# Nanobody changes against a DUF1871 protein

The target is a DUF1871 domain-containing protein from Bacteroidota.

Target sequence: MNEELIEKVKQILTEWNPLGDYASEVEDLNNYETEAIDILFYLNKKSSVERINKVMVEIVSDAFGLLDDFEDTLQYAEKIKKSLNE

Starting nanobody, numbered sequentially along the chain: QVQLVESGGGLVQAGGTLKLSCAASGSISSINSMAWYRQAPGKQRELVASILKGGFTGYADSVKGRFTISKDNAENTLYLRMNSLKPEDTAVYYCKATTYEGLVRDSYWGQGTQVTVSS

Predicted structure:
Amino acid sequence: MNEELIEKVKQILTEWNPLGDYASEVEDLNNYETEAIDILFYLNKKSSVERINKVMVEIVSDAFGLLDDFEDTLQYAEKIKKSLNE
Amino acid sequence: QVQLVESGGGLVQAGGTLKLSCAASGSISSINSMAWYRQAPGKQRELVASILKGGFTGYADSVKGRFTISKDNAENTLYLRMNSLKPEDTAVYYCKATTYEGLVRDSYWGQGTQVTVSS
């Protein structure tokens, strides 16, 4: 797993902003670095957008104890898919 | 509130195969992921393979293609099938479960099982 890919996924998760205003209250969030690394552990270049979306949502939901379904997350999974194939 | 017990370790020649097991008991419905870690002498404990509640699996680069993580939900048992073992795979292997209930997230570890791969 390379550092450039991690930085791209951190940017995508920050754009998604799953924590919203709460993000500023999380100590050491670092643009979701931990979550980006965890997500990438389950993915490869052959991962479908749907698989990426499910992994991404599950990891972020579990990391922060979020119980709500997220909306419109496929667009971020598509960006991750693009990053995996660069 | 989750208990994990590993088994299946042992001594094996390079190129050999082992299957590790991790039996989970207690409050197992709250488990959202399970993983295998290993620690070689003088090294930090490292993530080897992990499986999410949704069934998605991930592997460390050093073991991809050789190791397979799986879970038997009926028996609440996590497995690691290790093929093409190398001396570098020698370590104590630990099972980990991550749970959450409400907003509380906890980690549970087993006692470890020794895997020794001889040249």
């Amino acid at each position: 797993m390379n550092e450039e890919l991690i930085e791209k996924v951190k940017q995508i998760l920050t754009e998604w902003n799953p924590l919203g205003d709460y993000a500023s209250e999380v100590e050491d969030l670092n643009n979701y670095e931990t979550e980006a690394i965890d997500i990438l552990f389950y993915l490869n270049k052959k991962s479908s957008v749907e698989r990426i979306n499910k992994v991404m949502v599950e990891i972020v939901s579990d990391a922060f104890g979020l119980l709500d379904d997220f909306e419109d997350t496929l667009q971020y999974a598509e960006k991750i898919k693009k990053s995996l194939n660069e | 509130q989750v208990q994990l017990v590993e088994s299946g370790g042992g001594l094996v020649q390079a190129g050999g195969t082992l299957k590790l097991s991790c039996a989970a008991s207690g409050s197992i419905s709250s488990i959202n992921s399970m993983a295998w870690y290993r620690q070689a002498p003088g090294k930090q404990r490292e993530l080897v393979a992990s499986i999410l509640k949704g069934g998605f699996t991930g592997y460390a680069d050093s073991v991809k293609g050789r190791f397979t993580i799986s879970k038997d939900n009926a028996e609440n048992t996590l497995y690691l099938r290790m093929n093409s073992l190398k001396p570098e795979d020698t370590a104590v292997y630990y099972c980990k479960a991550t749970t959450y209930e409400g907003l509380v997230r906890d980690s549970y570890w087993g006692q470890g099982t020794q895997v020794t791969v001889s040249s």

All structures and binding outcomes here are computed predictions, not measurements.

## The CDR2 face

What does Thr57→Ser/Tyr59→Phe do to the starting nanobody? In the binder's CDR2, Thr57 hydrogen-bonds through its backbone to target Arg51, and Tyr59 grazes target Phe41.

Prediction: The pair is predicted to be harmless but no real gain, so the start remains the working design. Both contacts persist, as might be expected when a bond uses the backbone and a ring stays a ring.

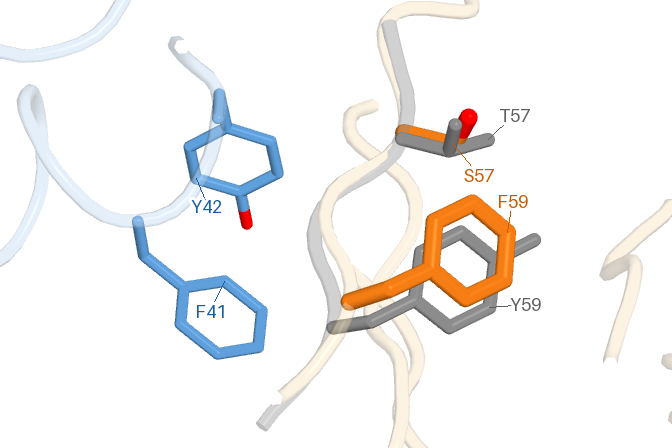
Thr57→Ser/Tyr59→Phe near target Phe41 and Tyr42, with old side chains gray, new ones orange and target residues blue. Dashes in these pictures mark polar contacts in a single prediction; a bond that most other predictions lack is treated as absent in the text.

How does Ser50→Val/Thr57→Trp fare? Binder Ser50 lies against target Phe41 and Tyr42 and hydrogen-bonds to the latter, while Thr57 makes the backbone bond to target Arg51.

Prediction: The variant ranks far lower, and the model cannot place it reliably. Valine lacks serine's hydroxyl and tryptophan adds considerable bulk, so either could be responsible.

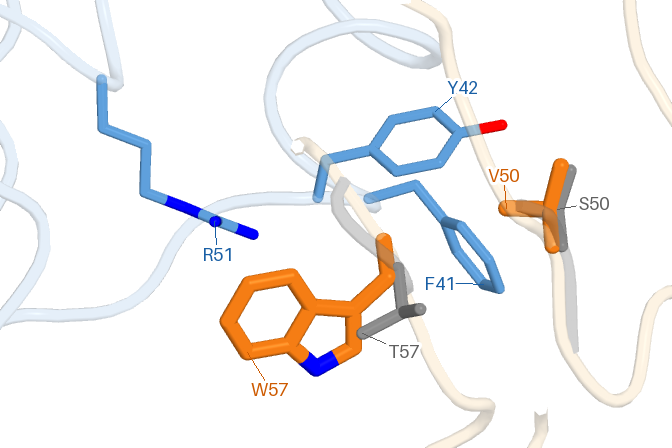
Ser50→Val/Thr57→Trp laid onto the earlier pose, with target Phe41, Tyr42 and Arg51.

What about Leu52→Phe/Tyr59→Phe? Binder Leu52 nestles among target Tyr42, Glu58 and Ile59, whereas Tyr59 only skims target Phe41.

Prediction: This is a much poorer predicted binder, with no dependable docking position. Phe59 was tolerated in an earlier pair, so suspicion falls on Phe52, whose rigid ring may not fit the leucine's space.

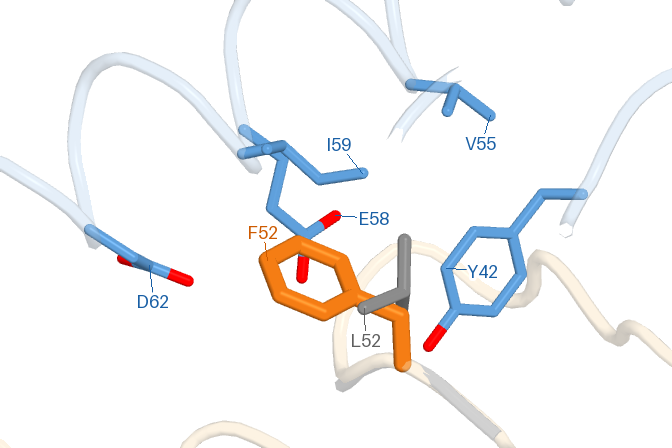
Leu52→Phe laid onto the earlier pose, among target Tyr42, Val55, Glu58, Ile59 and Asp62.

## The CDR1 and CDR3 loops

What follows from Asn32→Ser/Ser107→Asp? Binder Asn32, in CDR1, touches and hydrogen-bonds to target Asp62. Ser107, in CDR3, has no lasting contact with the target.

Prediction: The variant ranks far higher and becomes the working design. Ser32 still rests against target Asp62 but without the hydrogen bond, and Asp107 makes no stable contact. The contacts do not explain the gain, and neither change can be credited alone.

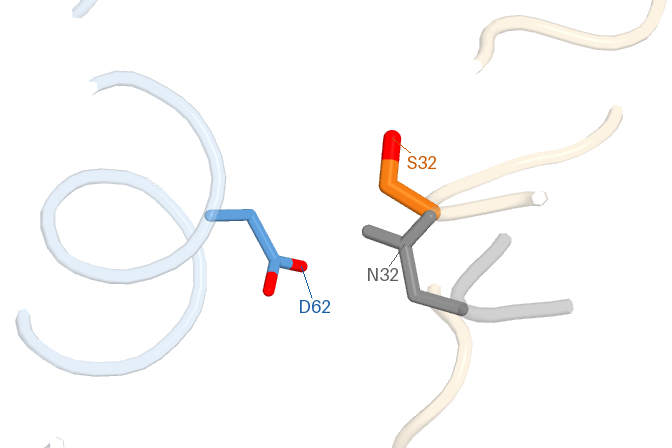
Asn32→Ser beside target Asp62.

Does Ile31→Met/Glu101→Val matter? Neither binder residue, the first in CDR1 and the second in CDR3, touches the target consistently.

Prediction: The pair is predicted to be helpful and joins the working design. The new residues also lack steady contacts, but binder Lys53 gains a salt bridge to target Asp62. The effect may be indirect, through loop shape or the removal of a negative charge facing an acidic target.

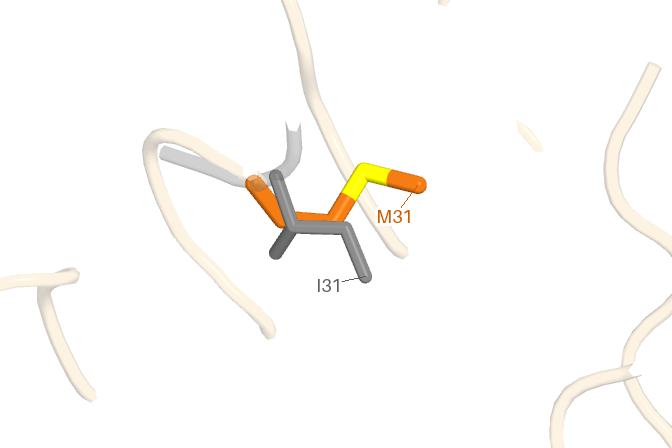
Ile31→Met, with no target residue close enough to draw.

What is the effect of Leu103→Gly? In the working design, this CDR3 leucine leans on target Tyr22 and Phe64.

Prediction: The variant is less likely to bind, by the model, and Leu103 stays. Glycine merely brushes target Gly65. Removing the side chain probably gives up useful hydrophobic contact with the aromatic rings, and may loosen the loop.

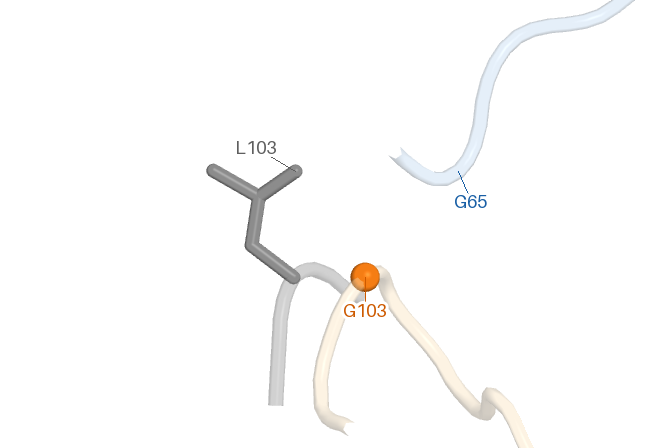
Leu103→Gly near target Gly65, with the old binder laid onto the new pose.

How does the small step Ser33→Thr turn out? Binder Ser33, in CDR1, lightly touches target Tyr42.

Prediction: It ranks lower and is not kept. Thr33 makes the same light contact and binder Leu52 picks up target Val55, but binder Arg105 loses its salt bridge to target Asp38. Even an extra methyl group may be enough to shift neighboring side chains.

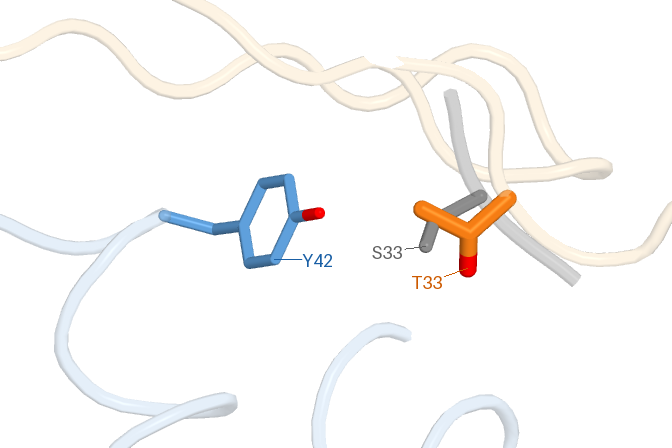
Ser33→Thr beside target Tyr42.

## Around the target's Asp62 and Asp38

What happens with Phe56→Tyr/Tyr100→Val? Binder Phe56, in CDR2, lies across target Arg51, Lys54 and Val55. Tyr100, in CDR3, covers target Asp62 and Ala63.

Prediction: The pair is predicted to be harmful and is set aside. Tyr56 keeps the same partners, but Val100 scarcely reaches target Asp62, which also loses its contact with binder Ser32 and its salt bridge to Lys53. Binder Leu103 trades target Tyr22 for Gly65. The shorter residue at 100 is a plausible cause, though it is not tested alone.

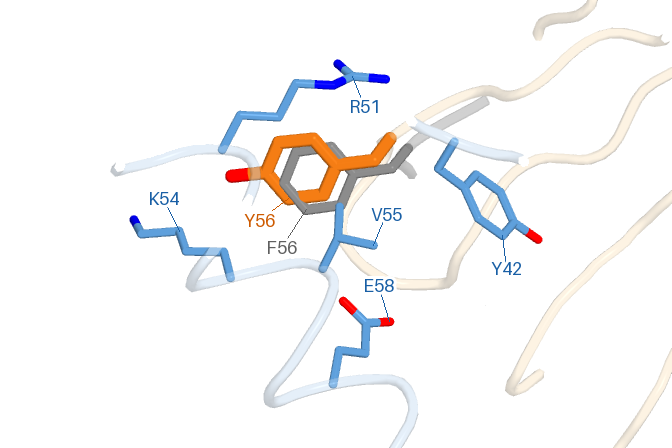
Phe56→Tyr with target Tyr42, Arg51, Lys54, Val55 and Glu58.

Where does Met31→Ile/Asp107→Ser lead? It restores two starting residues at binder positions that have no regular target contact.

Prediction: The variant ranks far lower, so Met31 and Asp107 remain. The restored residues make no steady contact either, leaving the drop unexplained by the interface. At least one of these positions evidently matters to the prediction, perhaps by shaping its loop.

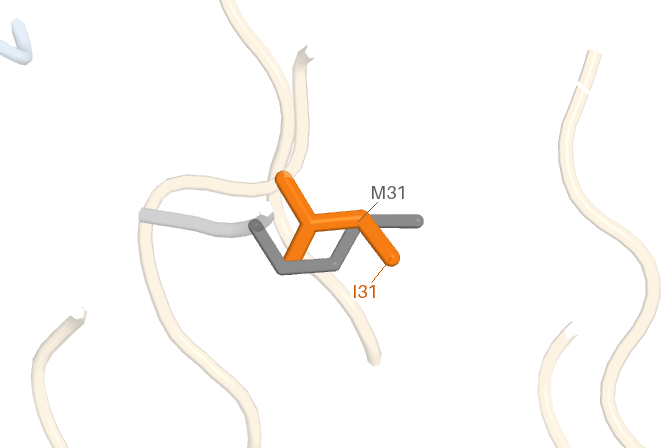
Met31→Ile, with no target residue near enough to be shown.

How does Ile51→Gln/Tyr100→Asp compare with the working design? Binder Ile51, in CDR2, just reaches target Tyr42, and Tyr100 rests on target Asp62 and Ala63.

Prediction: It is a poorer predicted binder and is dropped. Gln51 keeps the faint contact, while Asp100 only grazes target Asp62 and Gly65. The salt bridges from binder Lys53 to target Asp62 and from binder Arg105 to target Asp38 both disappear. Losing the ring and bringing an acid toward an acid may hurt, but Gln51 could contribute too.

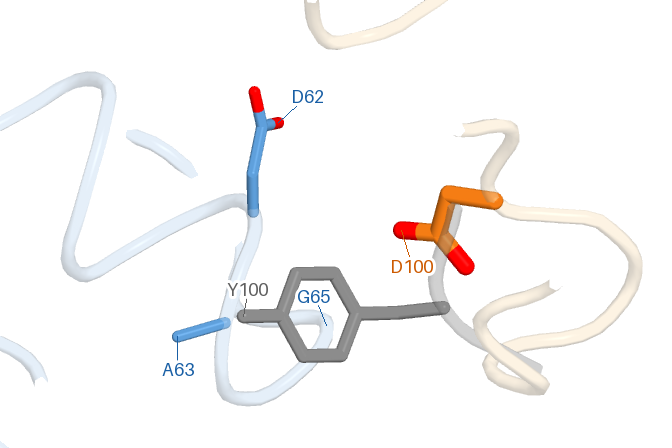
Tyr100→Asp near target Asp62, Ala63 and Gly65.

What comes of Ser33→Phe/Phe56→Tyr? Binder Ser33 sits at the edge of target Tyr42, and Phe56 spans target Arg51, Lys54 and Val55.

Prediction: By the model, this variant is much less likely to bind. Phe33 now presses against target Asp38, Tyr56 retains the old contacts, and binder Leu52 adds target Val55. A large hydrophobic ring may suit the acidic neighbor poorly, although the added hydroxyl at 56 cannot be cleared.

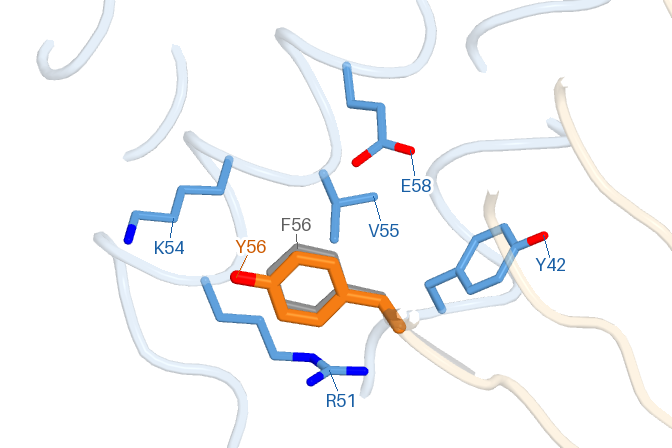
Phe56→Tyr alongside target Tyr42, Arg51, Lys54, Val55 and Glu58.

What does Ser33→Lys/Tyr59→Lys bring? The old binder residues make only glancing contacts, Ser33 with target Tyr42 and Tyr59 with target Phe41.

Prediction: The pair is predicted to be very harmful. Lys33 forms a salt bridge to target Asp38, but binder Arg105 loses its own, so one bridge simply replaces another. Lys59 still skims target Phe41 and may share the blame. Together with the threonine and phenylalanine results, this suggests that position 33 prefers to stay small.

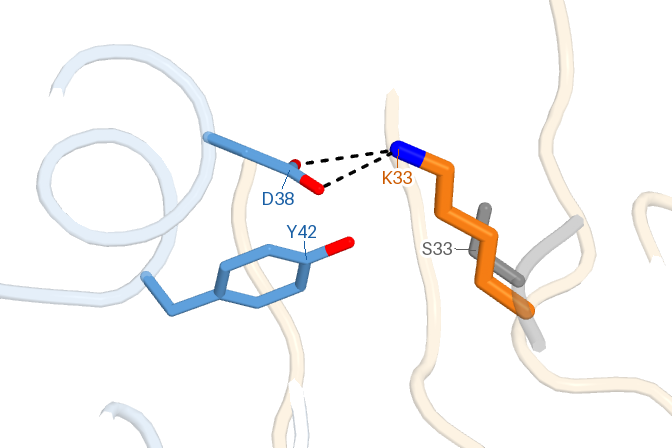
Ser33→Lys with target Asp38 and Tyr42.

## The target helix from Arg51 to Ala63

What is the result of Phe56→Val alone? The binder's ring lies over target Arg51, Lys54 and Val55.

Prediction: The variant ranks far lower, and Phe56 is retained. Valine touches target Tyr42, Lys54 and Val55 but no longer Arg51. A broad aromatic face probably covers the long arginine and lysine side chains in a way that a short, branched residue cannot.

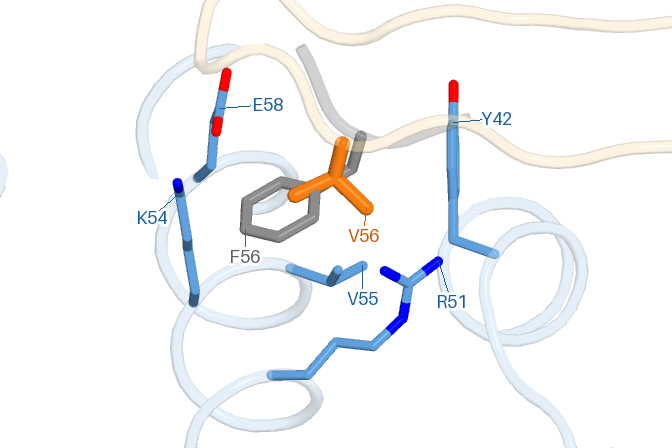
Phe56→Val among target Tyr42, Arg51, Lys54, Val55 and Glu58.

How does Tyr59→Met/Arg105→Tyr perform? Binder Tyr59 brushes target Phe41, and Arg105, in CDR3, forms the salt bridge to target Asp38.

Prediction: This is a poorer predicted binder, so the working design stands. Met59 keeps the light contact. Tyr105 settles against target Asp62 and Ala63 and hydrogen-bonds to their backbone, while binder Tyr100 leaves them for target Gly65 and binder Lys53 loses its bridge to Asp62. The new tyrosine seems to displace existing contacts while giving up the charge pairing with Asp38.

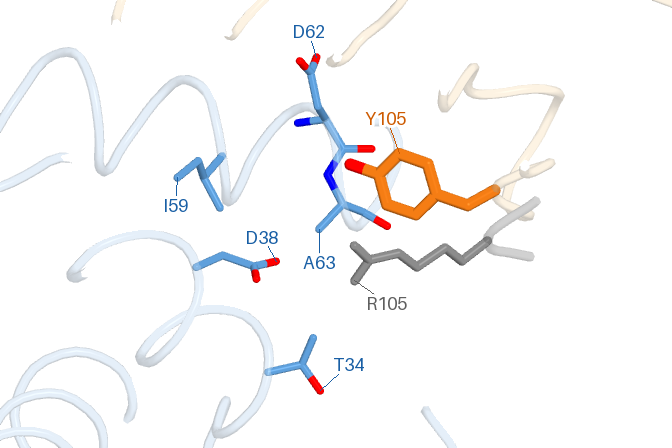
Arg105→Tyr with target Thr34, Asp38, Ile59, Asp62 and Ala63.

What does Gly54→Glu do? Binder Gly54, in CDR2, hydrogen-bonds through its backbone to target Glu58.

Prediction: The change is predicted to be strongly harmful. The backbone bond survives, but the new side chain lies against target Glu58, bringing like charges together. Repulsion is the likely cause, and the bridge from binder Arg105 to target Asp38 is also lost.

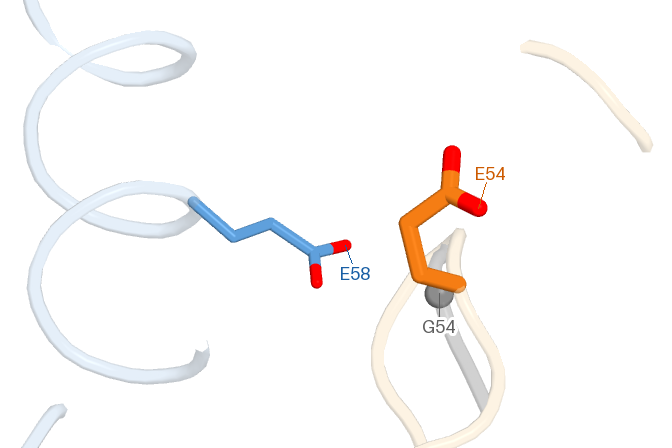
Gly54→Glu beside target Glu58.

How does Ser32→Glu/Tyr59→His turn out? Binder Ser32 rests against target Asp62, and Tyr59 is in slight contact with target Phe41.

Prediction: The variant ranks far lower and is discarded. His59 still grazes Phe41, but Glu32 puts a negative charge right beside target Asp62. Binder Lys53 loses its bridge to that aspartate, and binder Tyr100 and Leu103 lose target Ala63 and Tyr22, respectively. Repulsion plausibly unsettles the patch, though His59 is not ruled out.

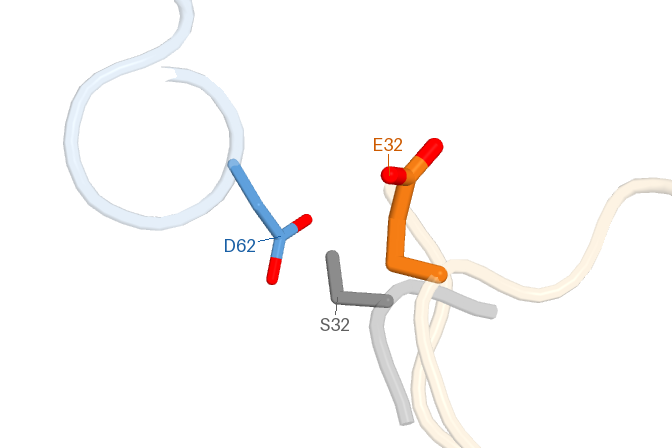
Ser32→Glu beside target Asp62.

What does Gly54→Ser do? With no side chain, binder Gly54 offers target Glu58 only a backbone hydrogen bond.

Prediction: The variant is a better predicted binder and becomes the working design. Ser54 keeps the backbone bond and adds a side-chain hydrogen bond to target Glu58, although binder Leu103 loses touch with target Tyr22. A small, neutral donor appears to complement the carboxylate that a glutamate here would repel.

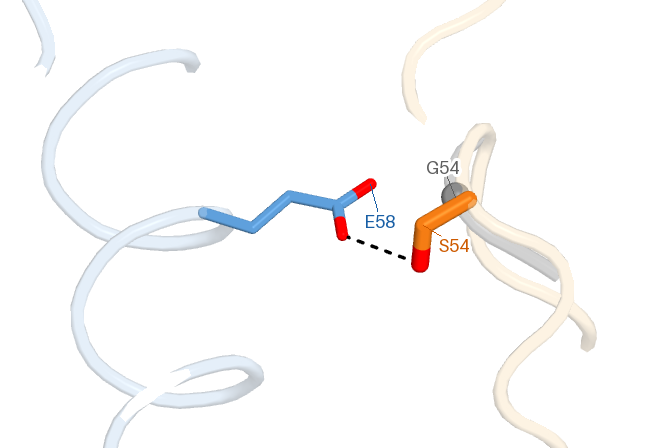
Gly54→Ser beside target Glu58.

## Beside the target's Phe41 and Tyr42

What follows from Gly58→Trp/Arg105→Gln? Binder Gly58, in CDR2, lightly contacts target Phe41 and Tyr42, while Arg105 pairs with target Asp38.

Prediction: The variant is far less likely to bind, by the model, which finds no trustworthy arrangement for the complex. Tryptophan may crowd the target's rings, and neutral glutamine cannot form a salt bridge. Their effects cannot be separated.

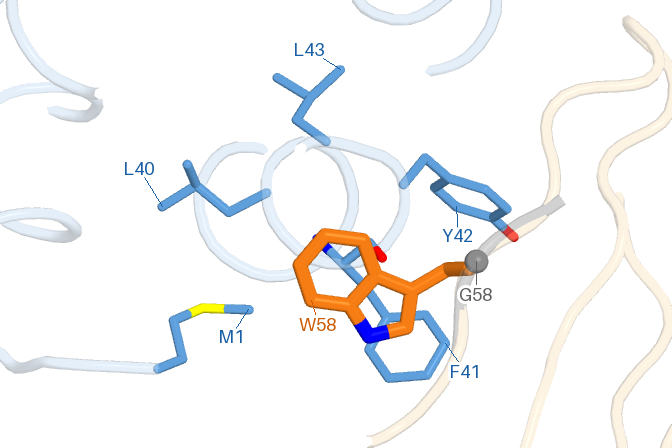
Gly58→Trp laid onto the earlier pose, with target Leu40, Phe41, Tyr42 and Leu43.

And what of Met31→Ile/Gly58→Asp? Binder Met31 has no persistent target contact, and Gly58 skirts target Phe41 and Tyr42.

Prediction: The pair ranks far lower, with no reliable placement, and is not kept. There may be little room for a side chain at 58, particularly a charged one beside aromatic rings. Ile31 also appeared in an earlier unfavorable pair, however, so the cause is uncertain.

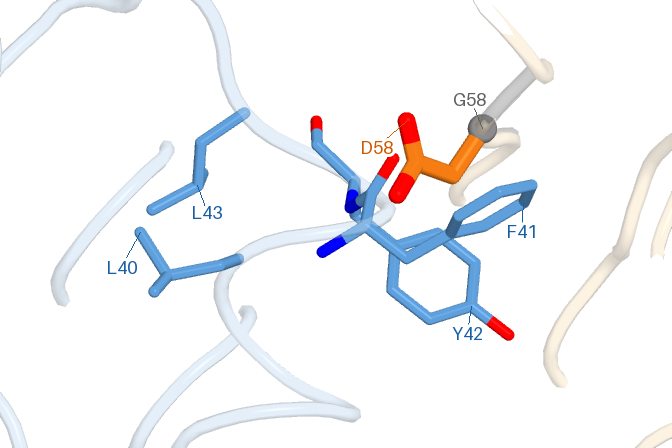
Gly58→Asp laid onto the earlier pose, with target Leu40, Phe41, Tyr42 and Leu43.

## The complex as a whole

The best design carries Ile31→Met/Asn32→Ser/Gly54→Ser/Glu101→Val/Ser107→Asp. It is a far better predicted binder than the start, and its interface is modelled with confidence.

Final sequence: QVQLVESGGGLVQAGGTLKLSCAASGSISSMSSMAWYRQAPGKQRELVASILKSGFTGYADSVKGRFTISKDNAENTLYLRMNSLKPEDTAVYYCKATTYVGLVRDDYWGQGTQVTVSS

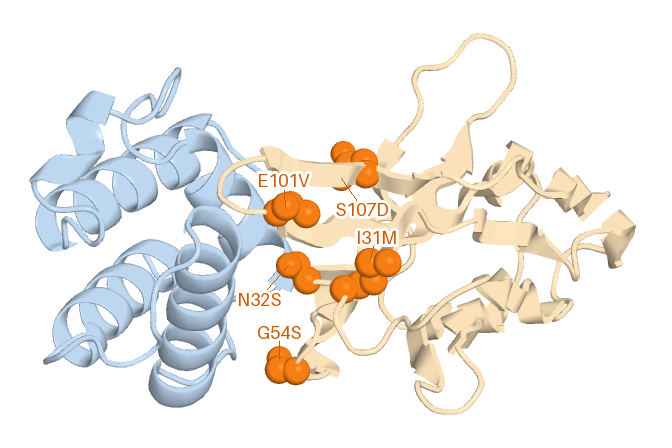
The whole final complex, with the target pale blue, the binder pale orange and side chains that differ from the start as orange spheres.

## What this target wants from a binder

The predictions favor an interface centered on CDR2. Framework Leu47 and a small hydroxyl-bearing residue at 50 meet target Phe41, with Ser50 also bonding to target Tyr42. Leucine at 52 fits among target Tyr42, Val55, Glu58 and Ile59. An aromatic ring at 56 covers target Arg51, Lys54 and Val55, and the backbones of binder Lys53 and Thr57 bond to target Glu58 and Arg51, respectively.

At the target's acids, the predictions favor neutral or positive partners: Ser54 at Glu58, Ser32 and Tyr100 at Asp62, and Arg105 at Asp38. Binder Leu103 supplies hydrophobic contact with target Phe64. Binder Met31, Val101 and Asp107 are worth keeping despite lacking steady contacts, though their individual roles are unresolved.

The predictions disfavor acidic side chains at binder positions 32, 54 and 100, added bulk at 33, 50, 52 and 58, and smaller residues at 56, 100 and 103. The evidence is clearest at 33, 54, 56 and 103, where changes are tested singly, and elsewhere rests on pairs.